The target is a 3-octaprenyl-4-hydroxybenzoate carboxy-lyase-like C-terminal domain-containing protein from a Betaproteobacteria bacterium, possibly just one domain of it: MFHTVLSGVEVWNAVGFTAEAAIFSAVRGKIPELCAVFLPPGGCGFYEAVVQVKNTRPGIAQDVIRETFNAFRSLQRVVVVDTDVNIFDAVDVDWAITTRFNADTGLLVLPNEEGHILNPVVKTNPDGKGGTVTKIGLDALVPYHEEREKFERVEFKRVDLARYDIRGKPGR

The starting design is a 63-residue minibinder: SMRQYTQEERNKVYERLFEILEEGKLDIVEASLDEDGIFHLKLRNVKTGEISTMSVAVDELLQ

Structure prediction before any mutation:
Amino acid sequence: MFHTVLSGVEVWNAVGFTAEAAIFSAVRGKIPELCAVFLPPGGCGFYEAVVQVKNTRPGIAQDVIRETFNAFRSLQRVVVVDTDVNIFDAVDVDWAITTRFNADTGLLVLPNEEGHILNPVVKTNPDGKGGTVTKIGLDALVPYHEEREKFERVEFKRVDLARYDIRGKPGR
Amino acid sequence: SMRQYTQEERNKVYERLFEILEEGKLDIVEASLDEDGIFHLKLRNVKTGEISTMSVAVDELLQ
């Protein structure tokens, strides 16, 4: 299906707002576990979505990734995270990617997709109409069959350095 | 002119808009947001395919 993008400088913020609304409605209509959607400034409000979901079943991240791309074709990267990740904090999202996303199992690659022609990495089609790019989705949910506690944040009150050899040698 | 909205406010807007659209069995086909903070939506009924329109203020969705 569809959605619209308005052009012009005063619409840049409104485009992100409108795109988030359209993505939310389309995805929540098929995947009730959807909690929140954010199009971060690092993707210019067009190229990346961070999507927060309740991790209720195996495969939910791939479903969310595909529905999100279907809802807003300008996207080139979708990241799916658990409910304990603050999607409005890029550092928190990066933490979730580095600790919960394994490219072996969590990377969805969508080749030869329609890309937004204003994005420099998009290849202009031979007919001069539109552009093509490969898109990716990152499943940064705690793996469904793993113990969730393994992936929890360390409490900020104190880090117990006695359990780590700070000189980098094993056996301490 | 439209004020700035926090991320929490924006999520509340999306939740409320989704509720309205689900109750009416409507999908968004096209959407825009004008400088007065009014959403202008082109909608499709999911059962019939009939096209309709709706205008709703962001501030109205926050109530």

The site centers on a helical stretch of the target, where F17, A21 and F24 offer a hydrophobic surface beside the charged E20 and R28. The binder lays its first helix along this stretch, reaching target F38 and F88, and its strands add further packing. All the complexes here are computer models, and the binding outcomes are predicted from them rather than measured. Each variant makes one change to the current lead, which at first is the starting design.

Q7L replaces a glutamine in the binder's first helix that rests against target F38 and F88. Swapped into the current lead, the change is predicted to impair binding. Leucine keeps F88 but loses F38, so its branched shape may suit this aromatic pair less well.

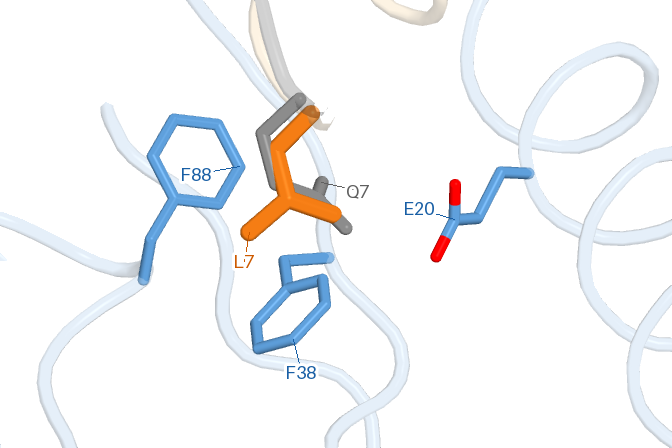
Q7L with target E20, F38 and F88, showing the old side chain in gray, the new one in orange and target residues in blue. Dashes in these pictures mark polar contacts in a single prediction; the text follows the consensus of the predictions, so the two can differ.

Q7W puts a large aromatic in place of the same glutamine, beside target F38 and F88. The binder bearing Q7W is predicted to perform like the current lead, so the change is not kept. Tryptophan also retains only F88, but its broad ring may make up for the loss in a way that leucine cannot.

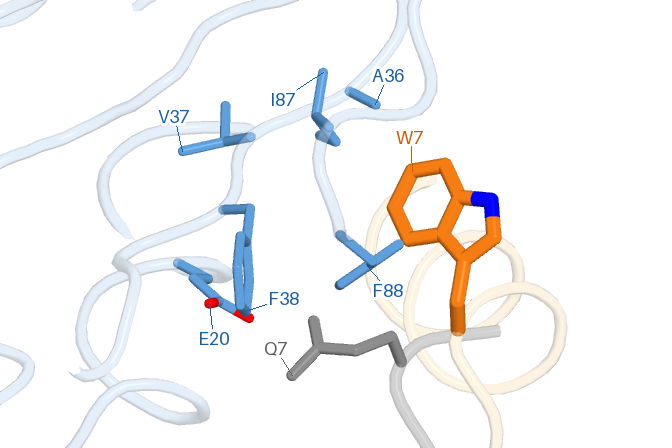
Q7W with target E20, A36, V37, F38, I87 and F88.

V29W enlarges a valine on the binder's first strand that has no stable contact with the target. Think of V29W as neutral for predicted binding. The tryptophan only grazes target M1, probably too lightly to matter.

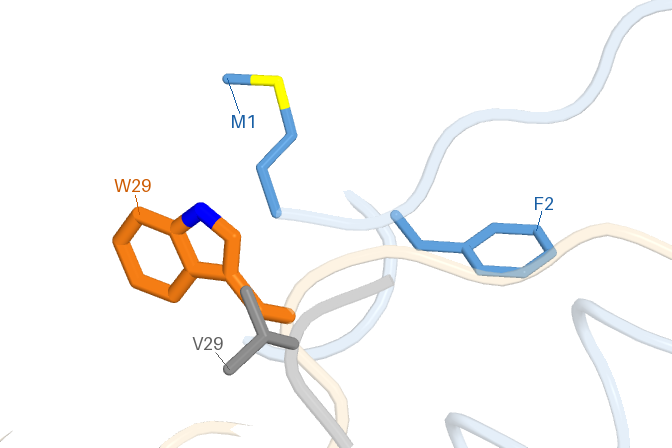
V29W with target M1 and F2.

R44I removes a positive charge from the binder's second strand, where the arginine makes no lasting target contact. Predicted binding with R44I holds. Isoleucine does not engage the target either, which suggests that the position lies outside the interface.

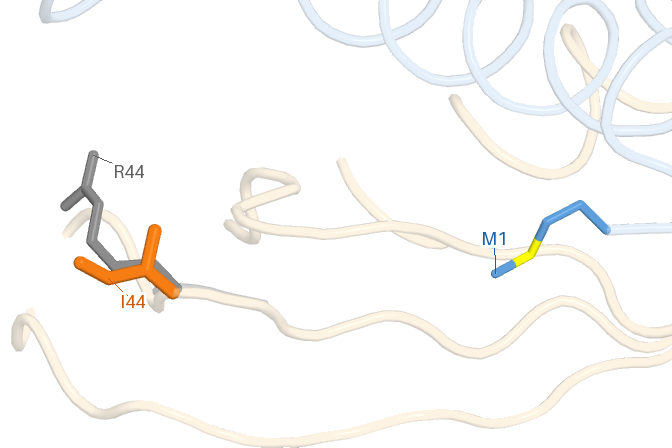
R44I with target M1.

R44L tries leucine in place of that same unengaged arginine. Introduced into the current lead, it does not alter modeled binding. Leucine also finds no partner, and a hydrophobic side chain generally helps only when it has a surface to cover.

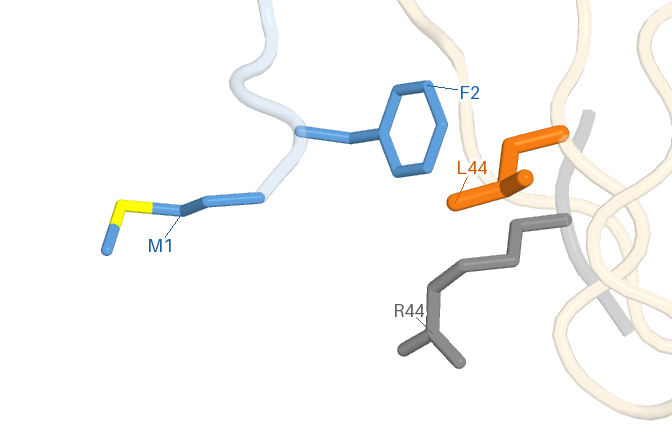
R44L with target M1 and F2.

R10W replaces a first-helix arginine that lies against target F17 and forms a salt bridge with target E20. The binder bearing R10W is predicted to fall far short of the current lead. No reliable bound arrangement emerges, so its contacts are unknown. Tryptophan cannot form the salt bridge, and its bulk may also fit poorly.

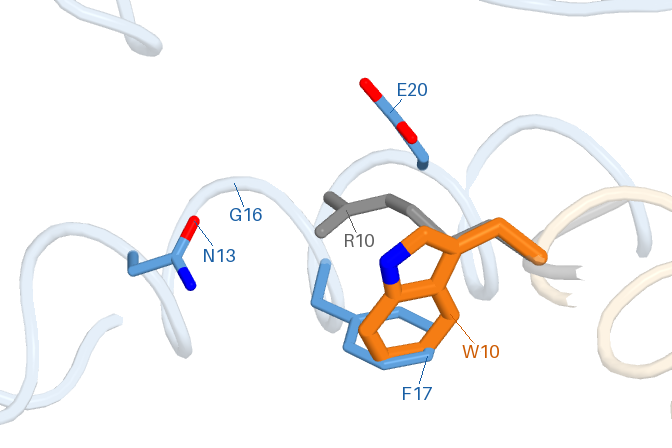
R10W overlaid on the earlier design's pose, with target N13, G16, F17 and E20.

F39L shrinks a phenylalanine on the binder's second strand that touches target F17 and A21. Think of F39L as making little difference to expected binding. Leucine only brushes target T18, while binder A31 now packs against that threonine, perhaps offsetting the lost contacts.

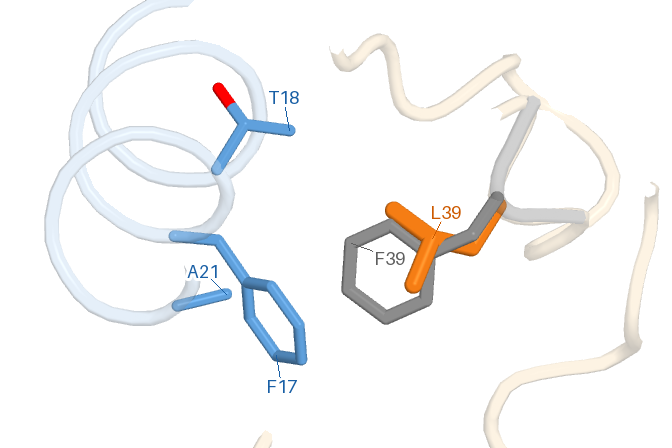
F39L with target F17, T18 and A21.

E15D shortens a first-helix glutamate that leans on target F24 and pairs with target R28. Predicted binding with E15D worsens sharply, and the binder cannot be placed on the target with confidence. Since aspartate keeps the negative charge, the likely problem is reach.

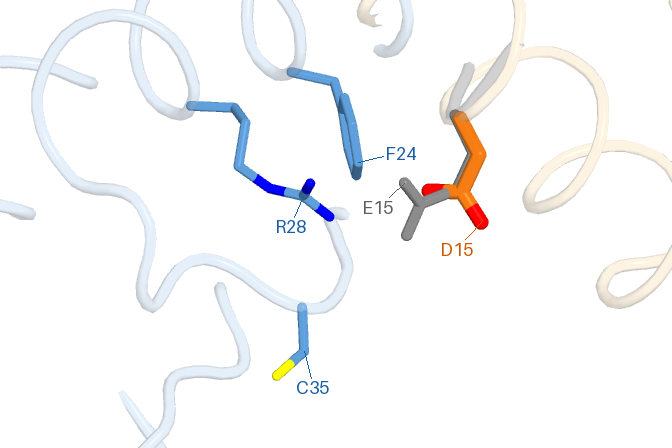
E15D overlaid on the earlier design's pose, with target F24, R28 and C35.

R44H returns to the second-strand arginine that has no regular partner on the target. In the current lead, this change leaves computed binding about the same. The binder shifts its pose, but histidine makes no lasting contact, again suggesting that this side chain matters little.

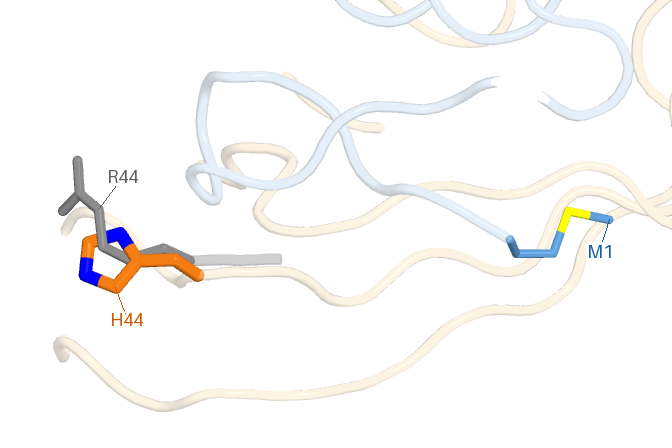
R44H with target M1.

D27N neutralizes an aspartate on the binder's first strand that has no consistent target contact. The binder bearing D27N is expected to match the current lead. Asparagine stays unengaged too, so the charge appears unimportant here. The starting design remains the current lead.

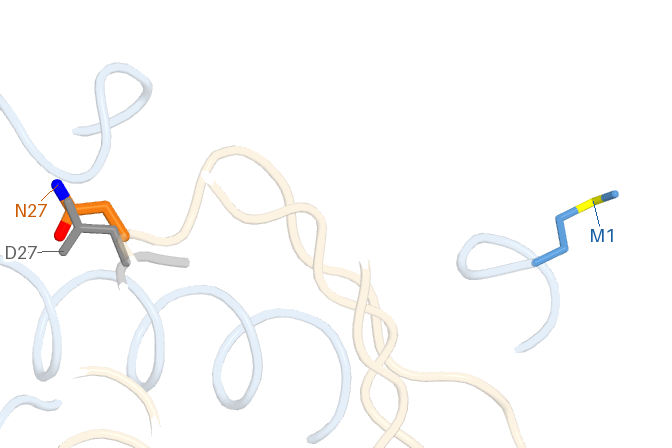
D27N with target M1.

Q7H exchanges the glutamine that meets target F38 and F88 for histidine. Think of Q7H as an upgrade to predicted binding, and this variant becomes the current lead. Unlike leucine and tryptophan, histidine keeps both phenylalanines in contact, and its compact, flat ring may fit them better than glutamine does. The pose also shifts, so the gain may not be purely local.

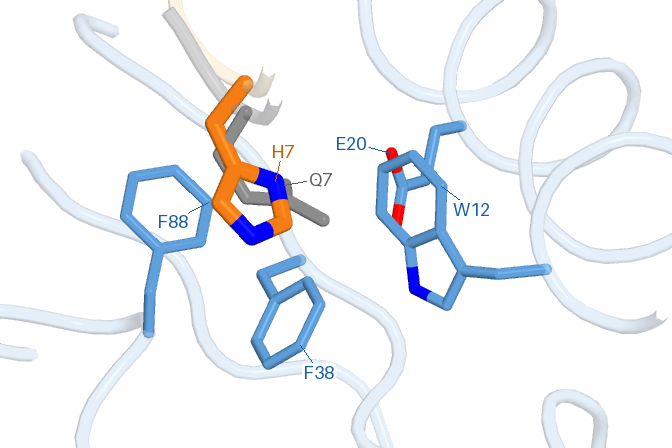
Q7H with target W12, E20, F38 and F88.

E15D is now made with Q7H in place, where the glutamate still touches target F24 and pairs with R28. Modeled binding with E15D worsens. Aspartate preserves the salt bridge but loses F24, and a new contact between binder A31 and target F2 does not make up the difference. Glutamate's extra methylene probably lets it serve both partners at once.

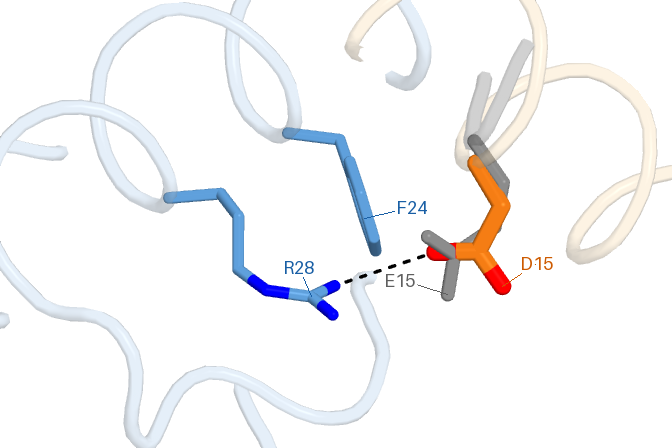
E15D with target F24 and R28.

L21V trims a first-helix leucine that only skims target S25. Swapped into the current lead, it is expected to weaken binding. Valine skims S25 as well, but binder F39 loses its contact with target A21. The effect may be indirect, since valine is smaller and less favorable in helices and could disturb the binder's own packing.

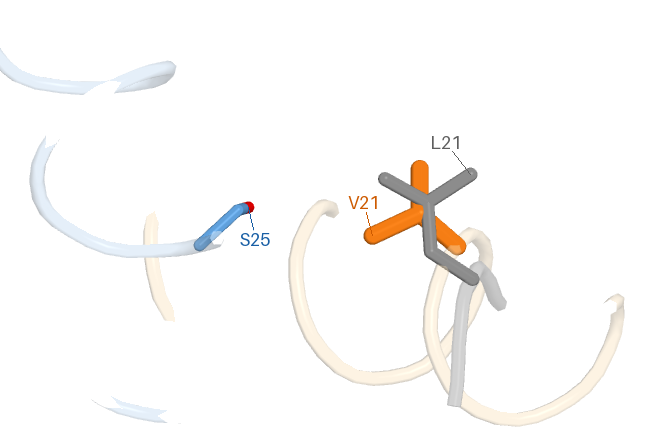
L21V with target S25.

Y14H replaces a first-helix tyrosine that nestles among target F17, E20, A21 and F24 and hydrogen-bonds to E20. The binder bearing Y14H is predicted to perform like the current lead, and tyrosine stays. Histidine touches the same residues without the hydrogen bond, and binder F39 loses target F17. Filling this spot with a ring seems to matter more than the bond does.

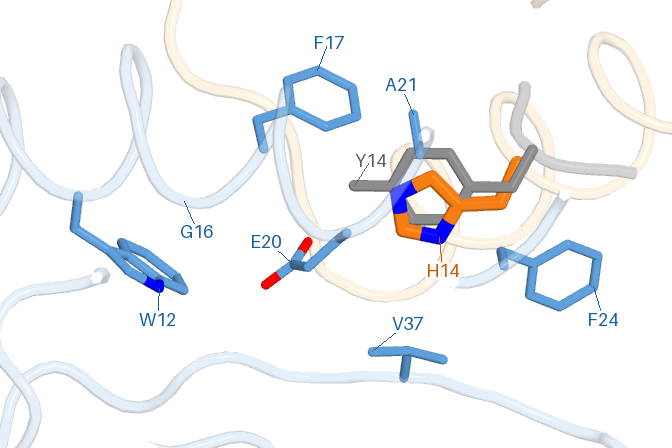
Y14H with target residues including F17, E20, A21 and F24.

N11Q lengthens a first-helix asparagine that makes only glancing contact with target F24, C35 and A36. Think of N11Q as a step up in computed binding, which makes Q7H/N11Q the current lead. Glutamine forms a hydrogen bond to the backbone of target C35, apparently because the added methylene brings its amide within range.

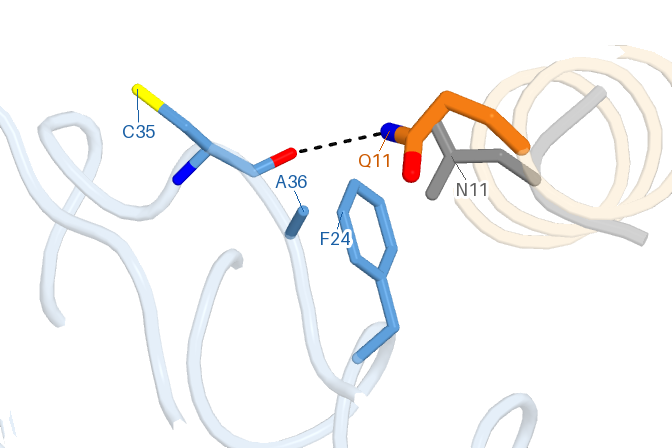
N11Q with target F24, C35 and A36.

R10T puts a small polar residue in place of the arginine that spans target F17 and E20. Predicted binding with R10T worsens greatly. Threonine still touches F17, but the salt bridge is gone, and binder Q11 trades its bond to target C35 for contact with target F88. With both a bulky and a small replacement faring badly, arginine's long reach and positive charge look important.

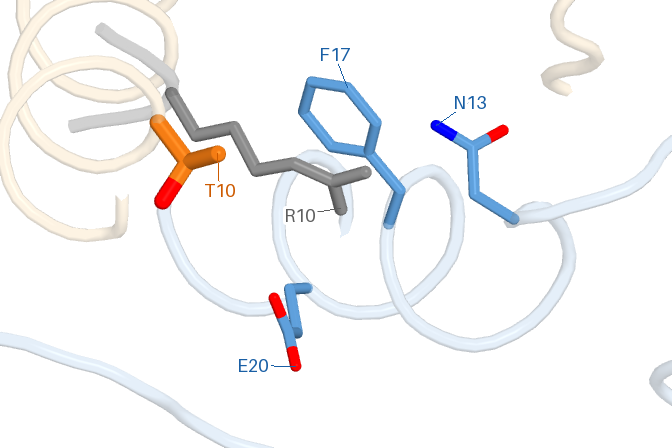
R10T with target N13, F17 and E20.

F18M replaces a first-helix phenylalanine that lies across target F24, S25, R28 and G29. Placed in the current lead, the change severely impairs predicted binding. The model yields no trustworthy pose from which to read contacts. A flexible methionine plausibly cannot cover this patch as a broad, rigid ring does.

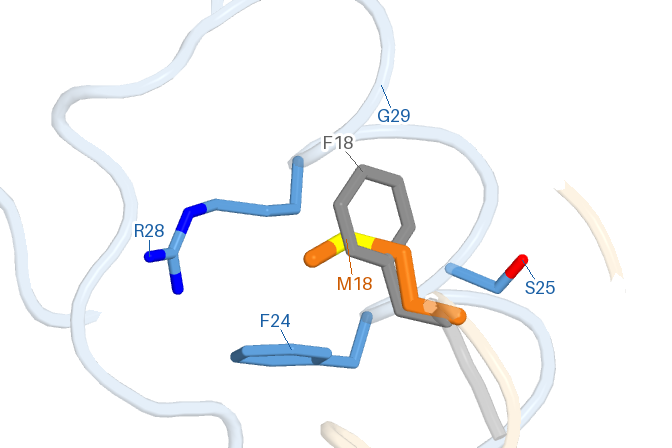
F18M with target F24, S25, R28 and G29.

A31V enlarges an alanine on the binder's first strand that just reaches target T18. The binder bearing A31V is computed to be on a par with the current lead, so alanine stays. Valine sits more fully against T18, but the extra contact seems to be worth little.

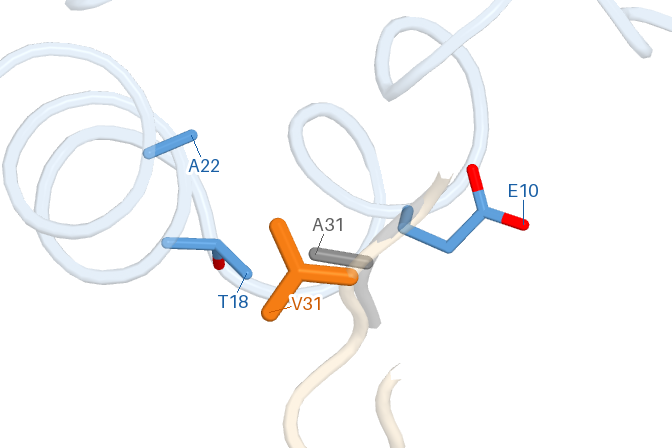
A31V with target E10, T18 and A22.

Q4F replaces a glutamine in the binder's opening loop that lightly brushes target N13. Expected binding with Q4F holds. Phenylalanine makes the same faint contact, probably because there is no pocket within its reach.

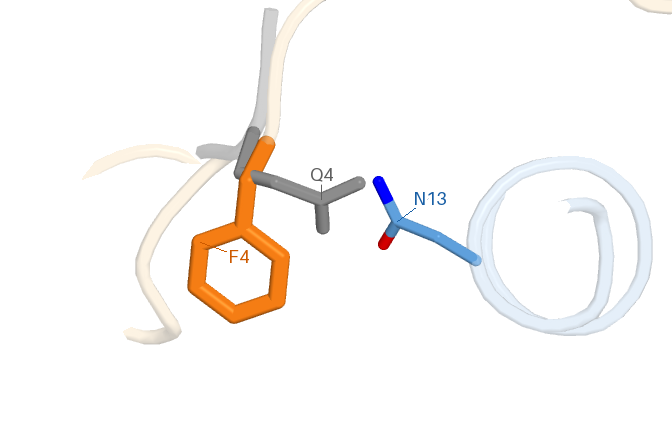
Q4F with target N13.

The best design overall carries Q7H/N11Q and is predicted to bind far better than the start, with a confidently modeled interface: SMRQYTHEERQKVYERLFEILEEGKLDIVEASLDEDGIFHLKLRNVKTGEISTMSVAVDELLQ

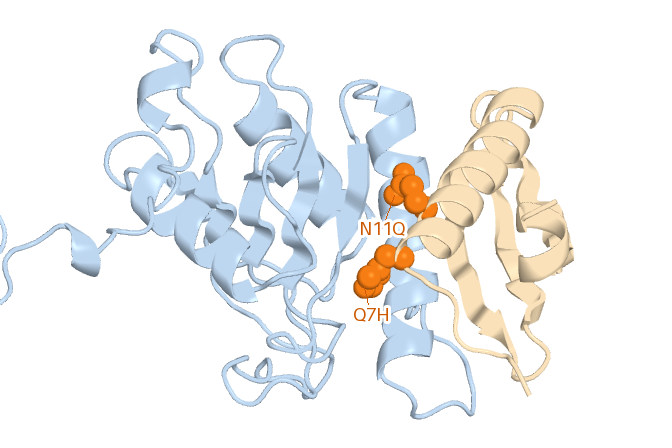
The final complex, with the target in pale blue, the binder in pale orange and the side chains changed by Q7H/N11Q as orange spheres.

Against this target, the predictions favor an interface carried by the binder's first helix. They prefer histidine at position 7, against target F38 and F88, and glutamine at 11, long enough to bond with the target's C35 backbone. They also favor keeping arginine at 10 for target F17 and E20, glutamate at 15 for target F24 and R28, and phenylalanine at 18 for the patch from target F24 to G29. At binder position 14, either a tyrosine or a histidine ring serves. Binder Y5, V13, L33, F39 and V58 complete a hydrophobic cover over target F17, although leucine is tolerated at 39.

The models argue against removing the charge at binder position 10, shortening the acid at 15, giving up the ring at 18, or placing leucine at 7 or valine at 21. Extra hydrophobicity at the fringe positions 4, 29, 31 and 44 brings no predicted benefit. The computed gains come from modest adjustments of shape and reach in side chains that already face the target.